# Point mutations in a minibinder against a protein-disulfide reductase

The target is a protein-disulfide reductase from Ecdysozoa: DKVVGLYFSAHWCPPCRQFTPVLRDFYGELEDSGEFEVVFVSFDRSEADLKKYMDEAHGDWYYVPFGSPKIQELATKYGVSGIPALIIIKGDGKEITKNGRADVQGKPPKAALSAWKAA

The starting binder has 65 residues: GKEYVARLVYDGRANRMYAPASEYAHLSEAERIRRLKAMVERSFREYLREDGLSGDFTVEVFVEN

Computed backbone of the complex, before any changes:
């Protein structure tokens, strides 16, 4: 029963740079449970910038490779028109909520995870 | 609910960002907008300098329903 956070973000994006450490700390509280995973979906303009951003600020999570058509496919599928965006999905891709960013900022990590799993 | 949106235009492209406003919650909406705009401008200018990029940009912050 793994919950996935698709994290749409970019290094050039100042609000993203403010939010990323909050998500990193949140993820760190849940990492050992194996119940929550983050996949970074980058709107960066180069692979170098994508990698620099991950190295400087991200948690130890997955990302979609630079240049992959999956980046636009995921943004379109989940209706992402601005960043940072954190779309919470089930492992099969079913959307739980588009409000992951607000949940991360407003709830303790275990409470947020419980709410996502109950949805 | 209301969402604060920063719209950045650079190199002929417009990008939407969801600007956090929680640390300015005690201020009027107008002052929050000014503070968020200034923060985004300062941070993006620093980004351009760090990456050796140049060019003019504009930032507008507004509230969306």
């Amino acid at each position: 029963d793994k919950v996935v956070g698709l994290y749409f973000s970019a290094h050039w994006c100042p609000p993203c740079r403010q939010f990323t450490p909050v998500l990193r700390d949140f993820y760190g509280e849940l990492e050992d449970s194996g119940e929550f995973e983050v996949v970074f979906v980058s709107f960066d303009r180069s692979e170098a910038d994508l990698k620099k951003y991950m190295d400087e600020a991200h948690g130890d999570w997955y990302y979609v490779p630079f240049g992959s058509p999956k980046i636009q496919e995921l943004a379109t599928k989940y209706g992402v028109s601005g960043i940072p965006a954190l779309i919470i999905i089930k492992g099969d891709g079913k959307e739980i909520t588009k409000n992951g960013r607000a949940d991360v900022q407003g709830k303790p990590p275990k409470a947020a995870l419980s709410a996502w799993k109950a949805a | 609910g209301k969402e604060y949106v920063a719209r950045l235009v650079y190199d002929g492209r417009a990008n939407r960002m969801y600007a956090p406003a929680s640390e300015y919650a005690h201020l009027s909406e107008a002052e929050r907008i000014r503070r968020l705009k200034a923060m985004v401008e300062r941070s993006f200018r620093e980004y351009l300098r760090e990456d050796g990029l140049s060019g003019d940009f504009t930032v507008e912050v507004f509230v969306e329903n």

The site on the target centers on loop residues H11, W12 and C13 and the helical residues P14, P15, R17 and Q18 that follow. It also takes in the S81–P84 loop and the charged residues R45, D49, K52 and R101.

In the starting complex, binder strand 2 pairs with the backbone of target I83 through R16 and Y18, while binder helix 1 lies across target W12, P14 and Q18. All structures and binding changes described here are computational predictions, not experimental observations. Each design mutates the best sequence so far, the incumbent, and is compared with it.

Design 1. A19→Y, in binder strand 2, leaves predicted binding about the same. Alanine only grazes target P15, whereas tyrosine rests against it, but binder P20 loses its own contact with that proline. One contact may simply replace the other, and the starting design remains the incumbent.

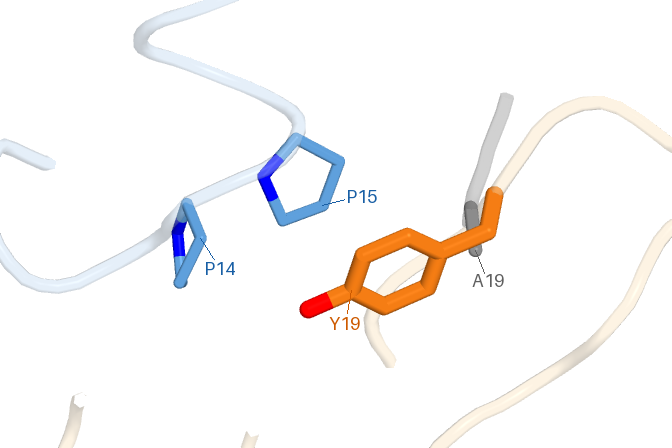
A19→Y near target P14 and P15, with the old side chain gray, the new one orange and target residues blue. Only one of the repeated predictions is pictured each time, with dashes for its possible hydrogen bonds; the description keeps to bonds found in a majority of the models.

Design 2. M39→N, in binder helix 1, is favored by the calculation and carried forward. Methionine lies against target Q18, which the shorter asparagine hardly reaches. Elsewhere, binder N15 gains a hydrogen bond to target R45, and binder M17 and F44 settle against target P14 and W12, respectively. The benefit may therefore come from a better fit of the surrounding interface.

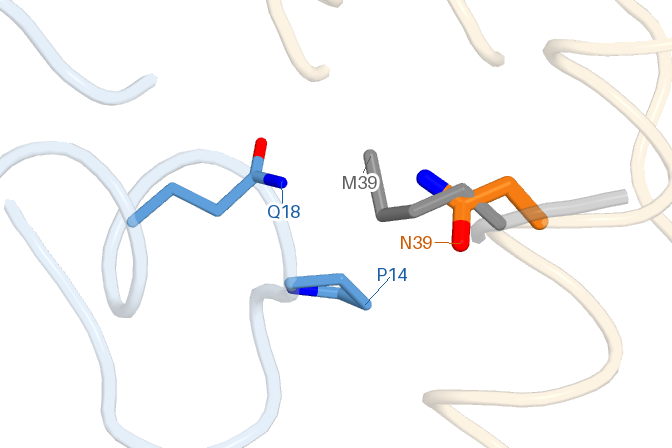
M39→N with target P14 and Q18.

Design 3. Y47→V, in binder helix 1, weakens predicted binding and is dropped. Tyrosine spans target H11, W12 and D49 and hydrogen-bonds to D49, while valine reaches only W12. New contacts form, including hydrogen bonds from binder E23 to target Q18 and from binder S43 to the target W12 backbone, but binder M17 leaves target P14 and P15, and binder Y18 leaves target R101. The rearrangement apparently cannot make up for the lost ring and hydroxyl.

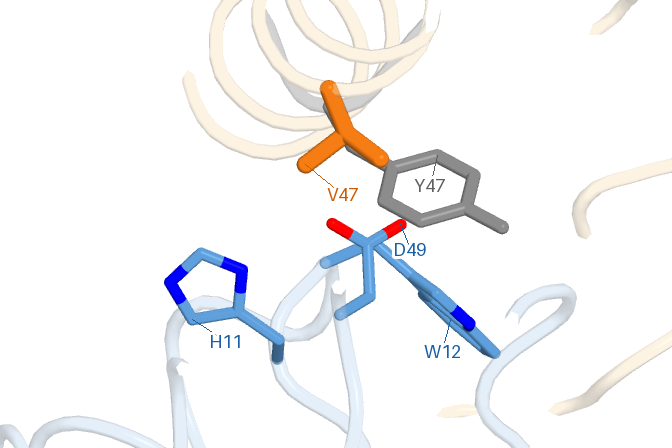
Y47→V with target H11, W12 and D49, the old binder superimposed on the new pose.

Design 4. With D51→E, in helix 1, the binder is more likely to bind, by the model, and becomes the incumbent. Both acids form a salt bridge with target K52 while sitting near the negative charge of target D49. Glutamate's extra methylene may let it balance that attraction and repulsion better. The gain comes despite loss of the hydrogen bond between binder N15 and target R45.

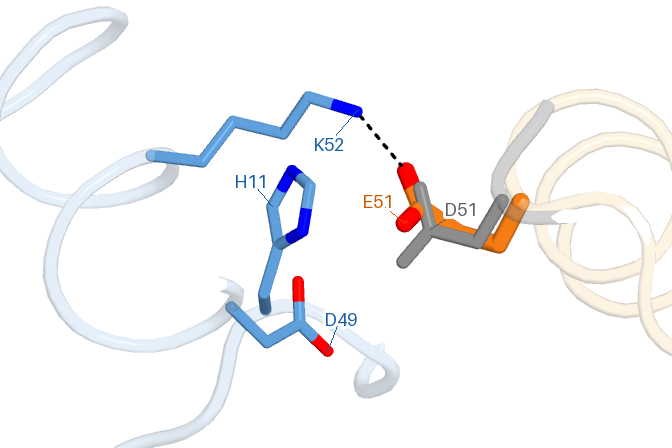
D51→E with target H11, D49 and K52.

Design 5. F44→W, in binder helix 1, is strongly disfavored by the calculation, so phenylalanine stays. Either ring contacts target W12, but with tryptophan, binder R13, M17 and Y47 lose their packing against target R45, P14 and H11, respectively. The larger indole probably crowds the interface and displaces its neighbors.

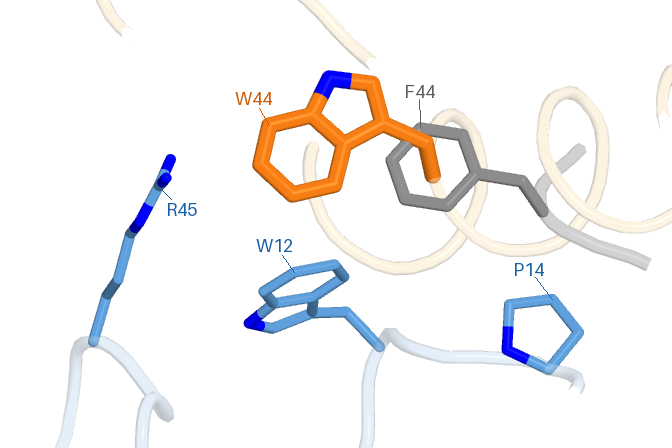
F44→W with target W12, P14 and R45.

Design 6. F44→M, at the same binder position, makes predicted binding much weaker and is rejected. The model cannot place this variant reliably, so its contacts are unknown. Methionine is hydrophobic but flexible, and the result suggests that target W12 is better matched by a flat, rigid ring of phenylalanine's size.

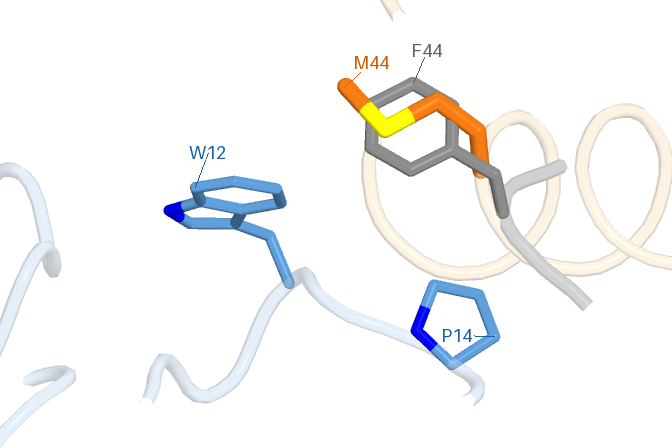
F44→M with target W12 and P14.

Design 7. R16→W, in strand 2, leaves the binder far less likely to bind, by the model, and is discarded. Arginine lies along target S81 and hydrogen-bonds to its backbone, while its own main chain pairs with target I83. No dependable complex emerges with tryptophan. A bulky ring may be unable to reproduce the polar contact, or may disturb the strand pairing.

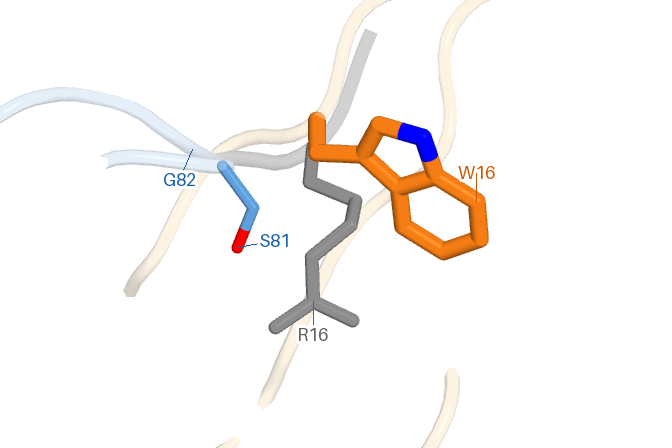
R16→W with target S81 and G82.

Design 8. The calculation disfavors E50→T, in binder helix 1, and the incumbent stands. Glutamate forms a salt bridge with target R17, whereas the short, neutral threonine makes no lasting contact with the target. Packing of binder R13 against target R45 and of binder F44 against target W12 also disappears, suggesting that the charge pair helps hold the binder in position.

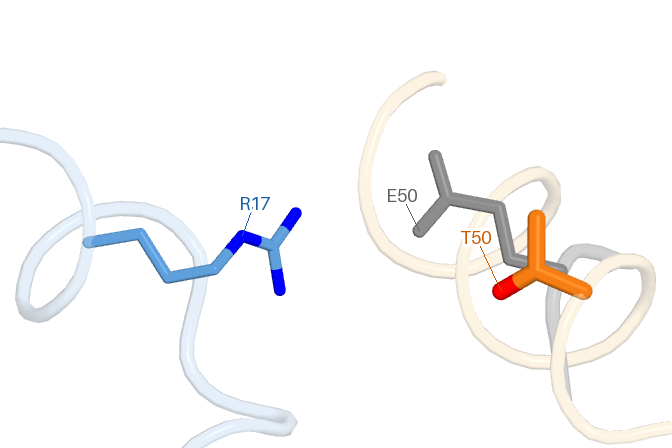
E50→T with target R17.

Design 9. Y18→S, in binder strand 2, sharply weakens predicted binding and is not kept. Tyrosine covers target G82, I83, P84 and R101 and shares a backbone hydrogen bond with I83. The serine variant has no trustworthy placement. Serine could in principle make the same backbone bond, so the missing ring is the likely cause.

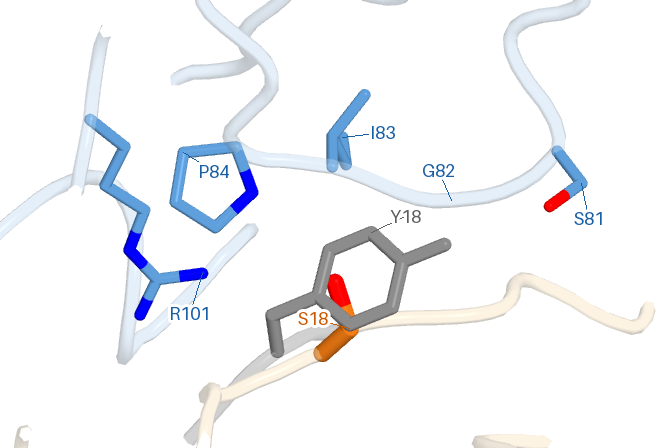
Y18→S with target S81–P84 and R101.

Design 10. E51→R, in binder helix 1, is heavily disfavored by the calculation, and glutamate is retained. Arginine turns the repulsion from target D49 into a salt bridge but gives up the bridge to target K52. Binder E50 also loses its bridge to target R17, and binder M17 its contact with target P14. Satisfying one charge appears to cost more across the rest of the site.

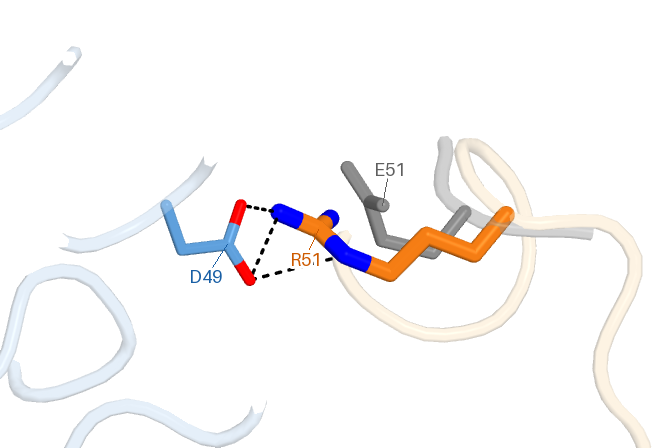
E51→R with target D49, the old binder superimposed on the new pose.

Design 11. A19→V, in binder strand 2, strengthens predicted binding and joins the incumbent. Valine turns a marginal touch on target P15 into close packing, with no contact lost elsewhere. Tyrosine also reaches this proline, but at the expense of binder P20. A compact, β-branched side chain, well suited to a strand, seems to fill the space more economically.

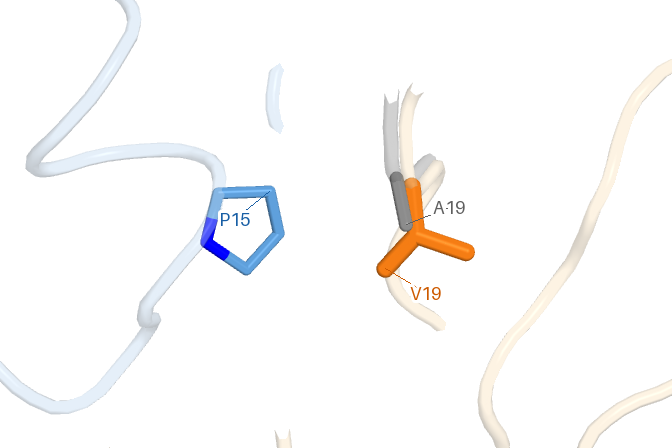
A19→V with target P15.

Design 12. D11→N, in a binder loop, is neither favored nor disfavored by the calculation, and aspartate stays. Aspartate only brushes target R45, and asparagine has no persistent target contact. The charge is probably too peripheral to contribute much.

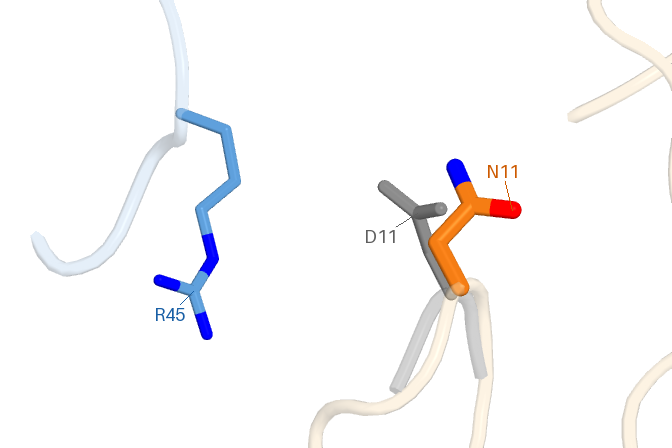
D11→N with target R45.

Design 13. V40→I, in binder helix 1, has little effect on predicted binding and is not adopted. Isoleucine's extra carbon brings it against target P14, which valine scarcely meets. The contacts do not explain why this closer fit brings no gain.

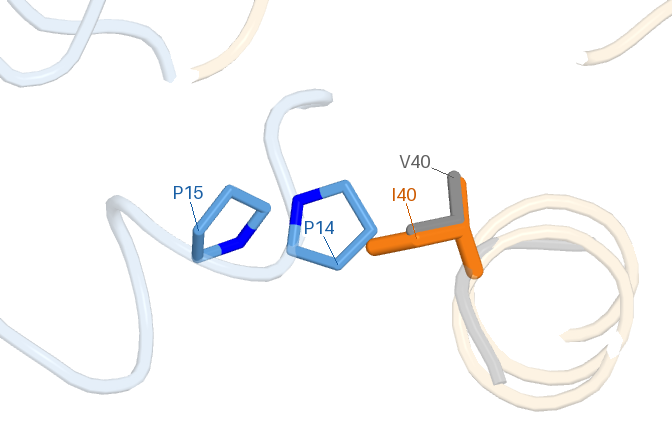
V40→I with target P14 and P15.

Design 14. Y18→Q, in strand 2, makes the binder much less likely to bind, by the model, and is rejected. Glutamine keeps the backbone pairing with target I83, and its main chain hydrogen-bonds to target R101, but the ring's packing against G82, I83 and R101 is gone. Binder P20 gains contact with target R101, while binder E3 loses its salt bridge there and binder M17 leaves target P14. As with serine, a polar side chain seems a poor substitute for the aromatic surface.

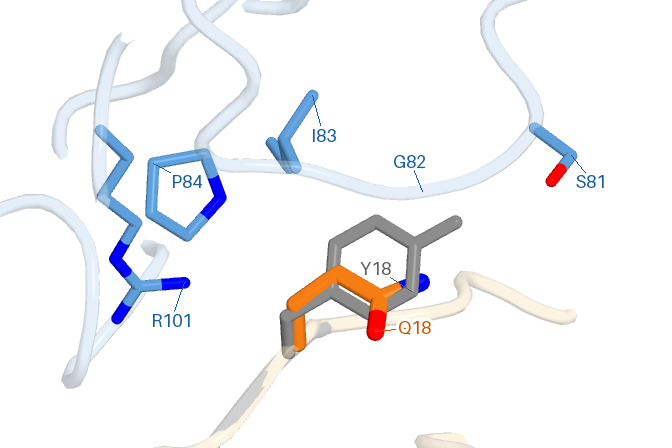
Y18→Q with target S81–P84 and R101.

Design 15. M17→Y, in binder strand 2, gives far weaker predicted binding and is discarded. Methionine nestles against target W12, C13, P14 and P15, whereas the tyrosine variant cannot be positioned with confidence. A broad, rigid ring probably cannot follow this contour as a flexible, nonpolar chain does.

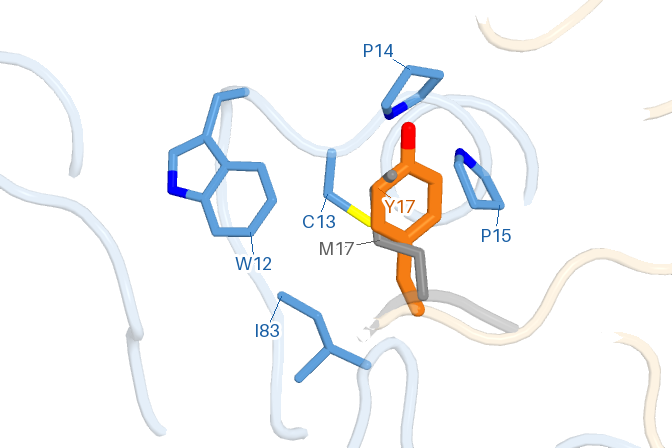
M17→Y with target W12–P15 and I83.

Design 16. With Y18→F, in strand 2, the binder is about as likely to bind, by the model, and tyrosine is kept. Phenylalanine preserves the packing against target G82, I83 and R101 and the backbone bond to I83, and binder R16 adds a hydrogen bond to target S81. Together with the serine and glutamine variants, this suggests that the ring matters and the hydroxyl is dispensable.

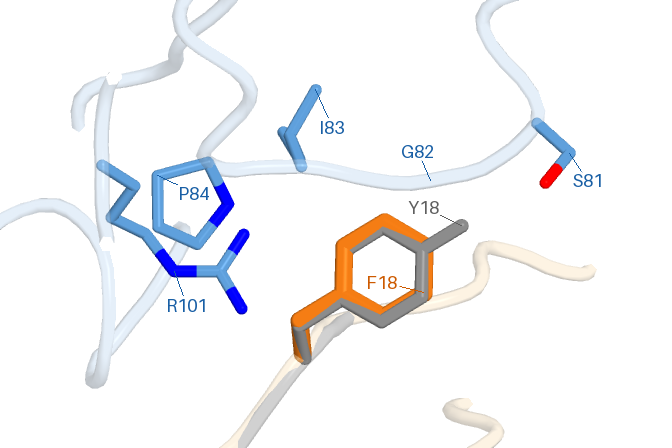
Y18→F with target S81–P84 and R101.

Design 17. R13→N, in binder strand 2, leaves predicted binding essentially unchanged, and the incumbent stands. Asparagine keeps the contact with target R45 without placing a positive charge beside it. That repulsion may be mild to begin with, perhaps because water screens it.

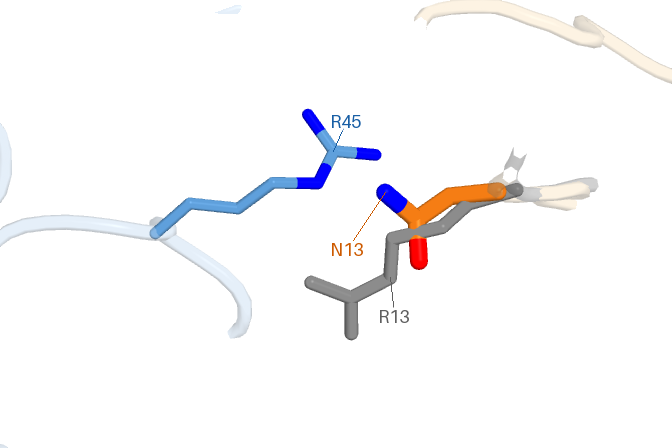
R13→N with target R45.

Design 18. M17→R, in binder strand 2, is strongly disfavored by the calculation and dropped. Methionine fits along target W12–P15, but the model finds no reliable arrangement with arginine. Although flexible, arginine would bring a charge onto a largely nonpolar patch. Taken with the tyrosine variant, this implies that both shape and hydrophobicity matter here.

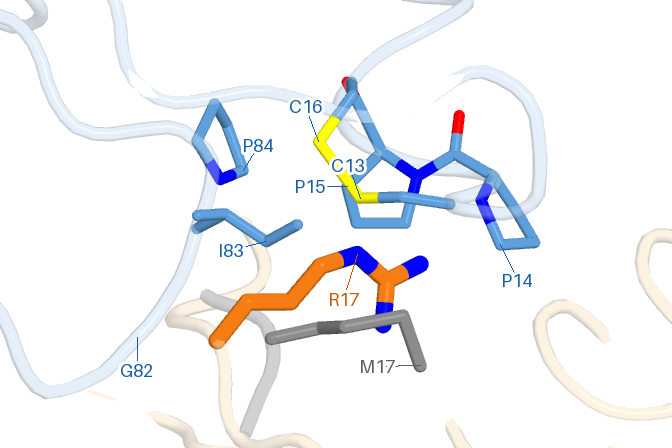
M17→R with target C13–C16 and G82–P84, the variant superimposed on the earlier design's pose.

Design 19. F44→H, in binder helix 1, weakens predicted binding and is not retained. Phenylalanine sits against target W12, whereas histidine only skims W12 and P14. The penalty is smaller than for tryptophan or methionine, possibly because histidine keeps a compact, flat ring, although one too small and polar to pack as well.

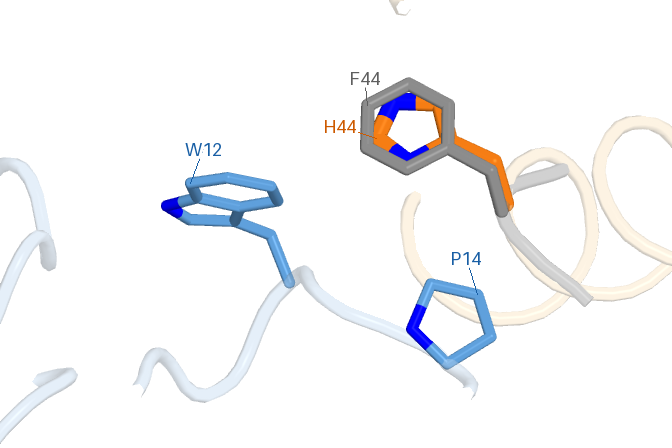
F44→H with target W12 and P14.

The best design overall is design 11, which carries the binder mutations M39→N, D51→E and A19→V. Its predicted binding is much stronger than that of the starting design, and its interface is modelled with confidence.

Its sequence is: GKEYVARLVYDGRANRMYVPASEYAHLSEAERIRRLKANVERSFREYLREEGLSGDFTVEVFVEN

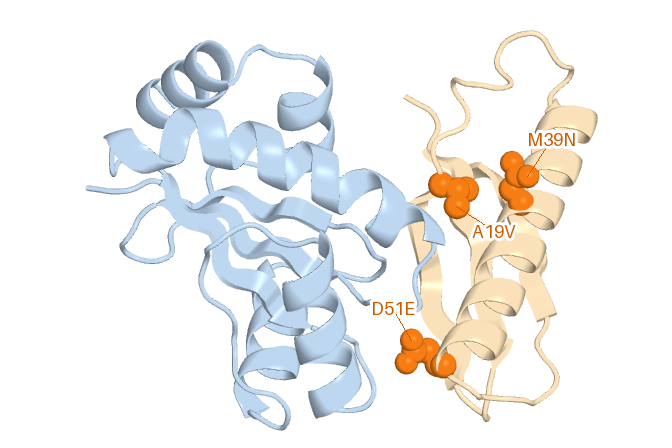
The final complex, with the target pale blue, the binder pale orange and the side chains changed by A19→V, M39→N and D51→E as orange spheres.

The predictions favor a binder whose strand pairs with the backbone of target I83 through positions 16 and 18. On that strand they favor arginine at 16 beside target S81, a slender, nonpolar methionine at 17 against target W12–P15, tyrosine or phenylalanine at 18 over target G82, I83 and R101, and a compact valine at 19 against target P15. On the binder helix they favor phenylalanine at 44 and tyrosine at 47 around target W12, glutamates at 50 and 51 to meet target R17 and K52, and asparagine over methionine at 39.

By the same predictions, the binder should avoid tryptophan at 16 or 44, a bulky ring or positive charge at 17, loss of the six-membered ring at 18, 44 or 47, and removal of the negative charge at 50 or its reversal at 51. The mutations tried at binder positions 11, 13 and 40 make little difference, so an added contact or a relieved repulsion does not by itself ensure stronger predicted binding.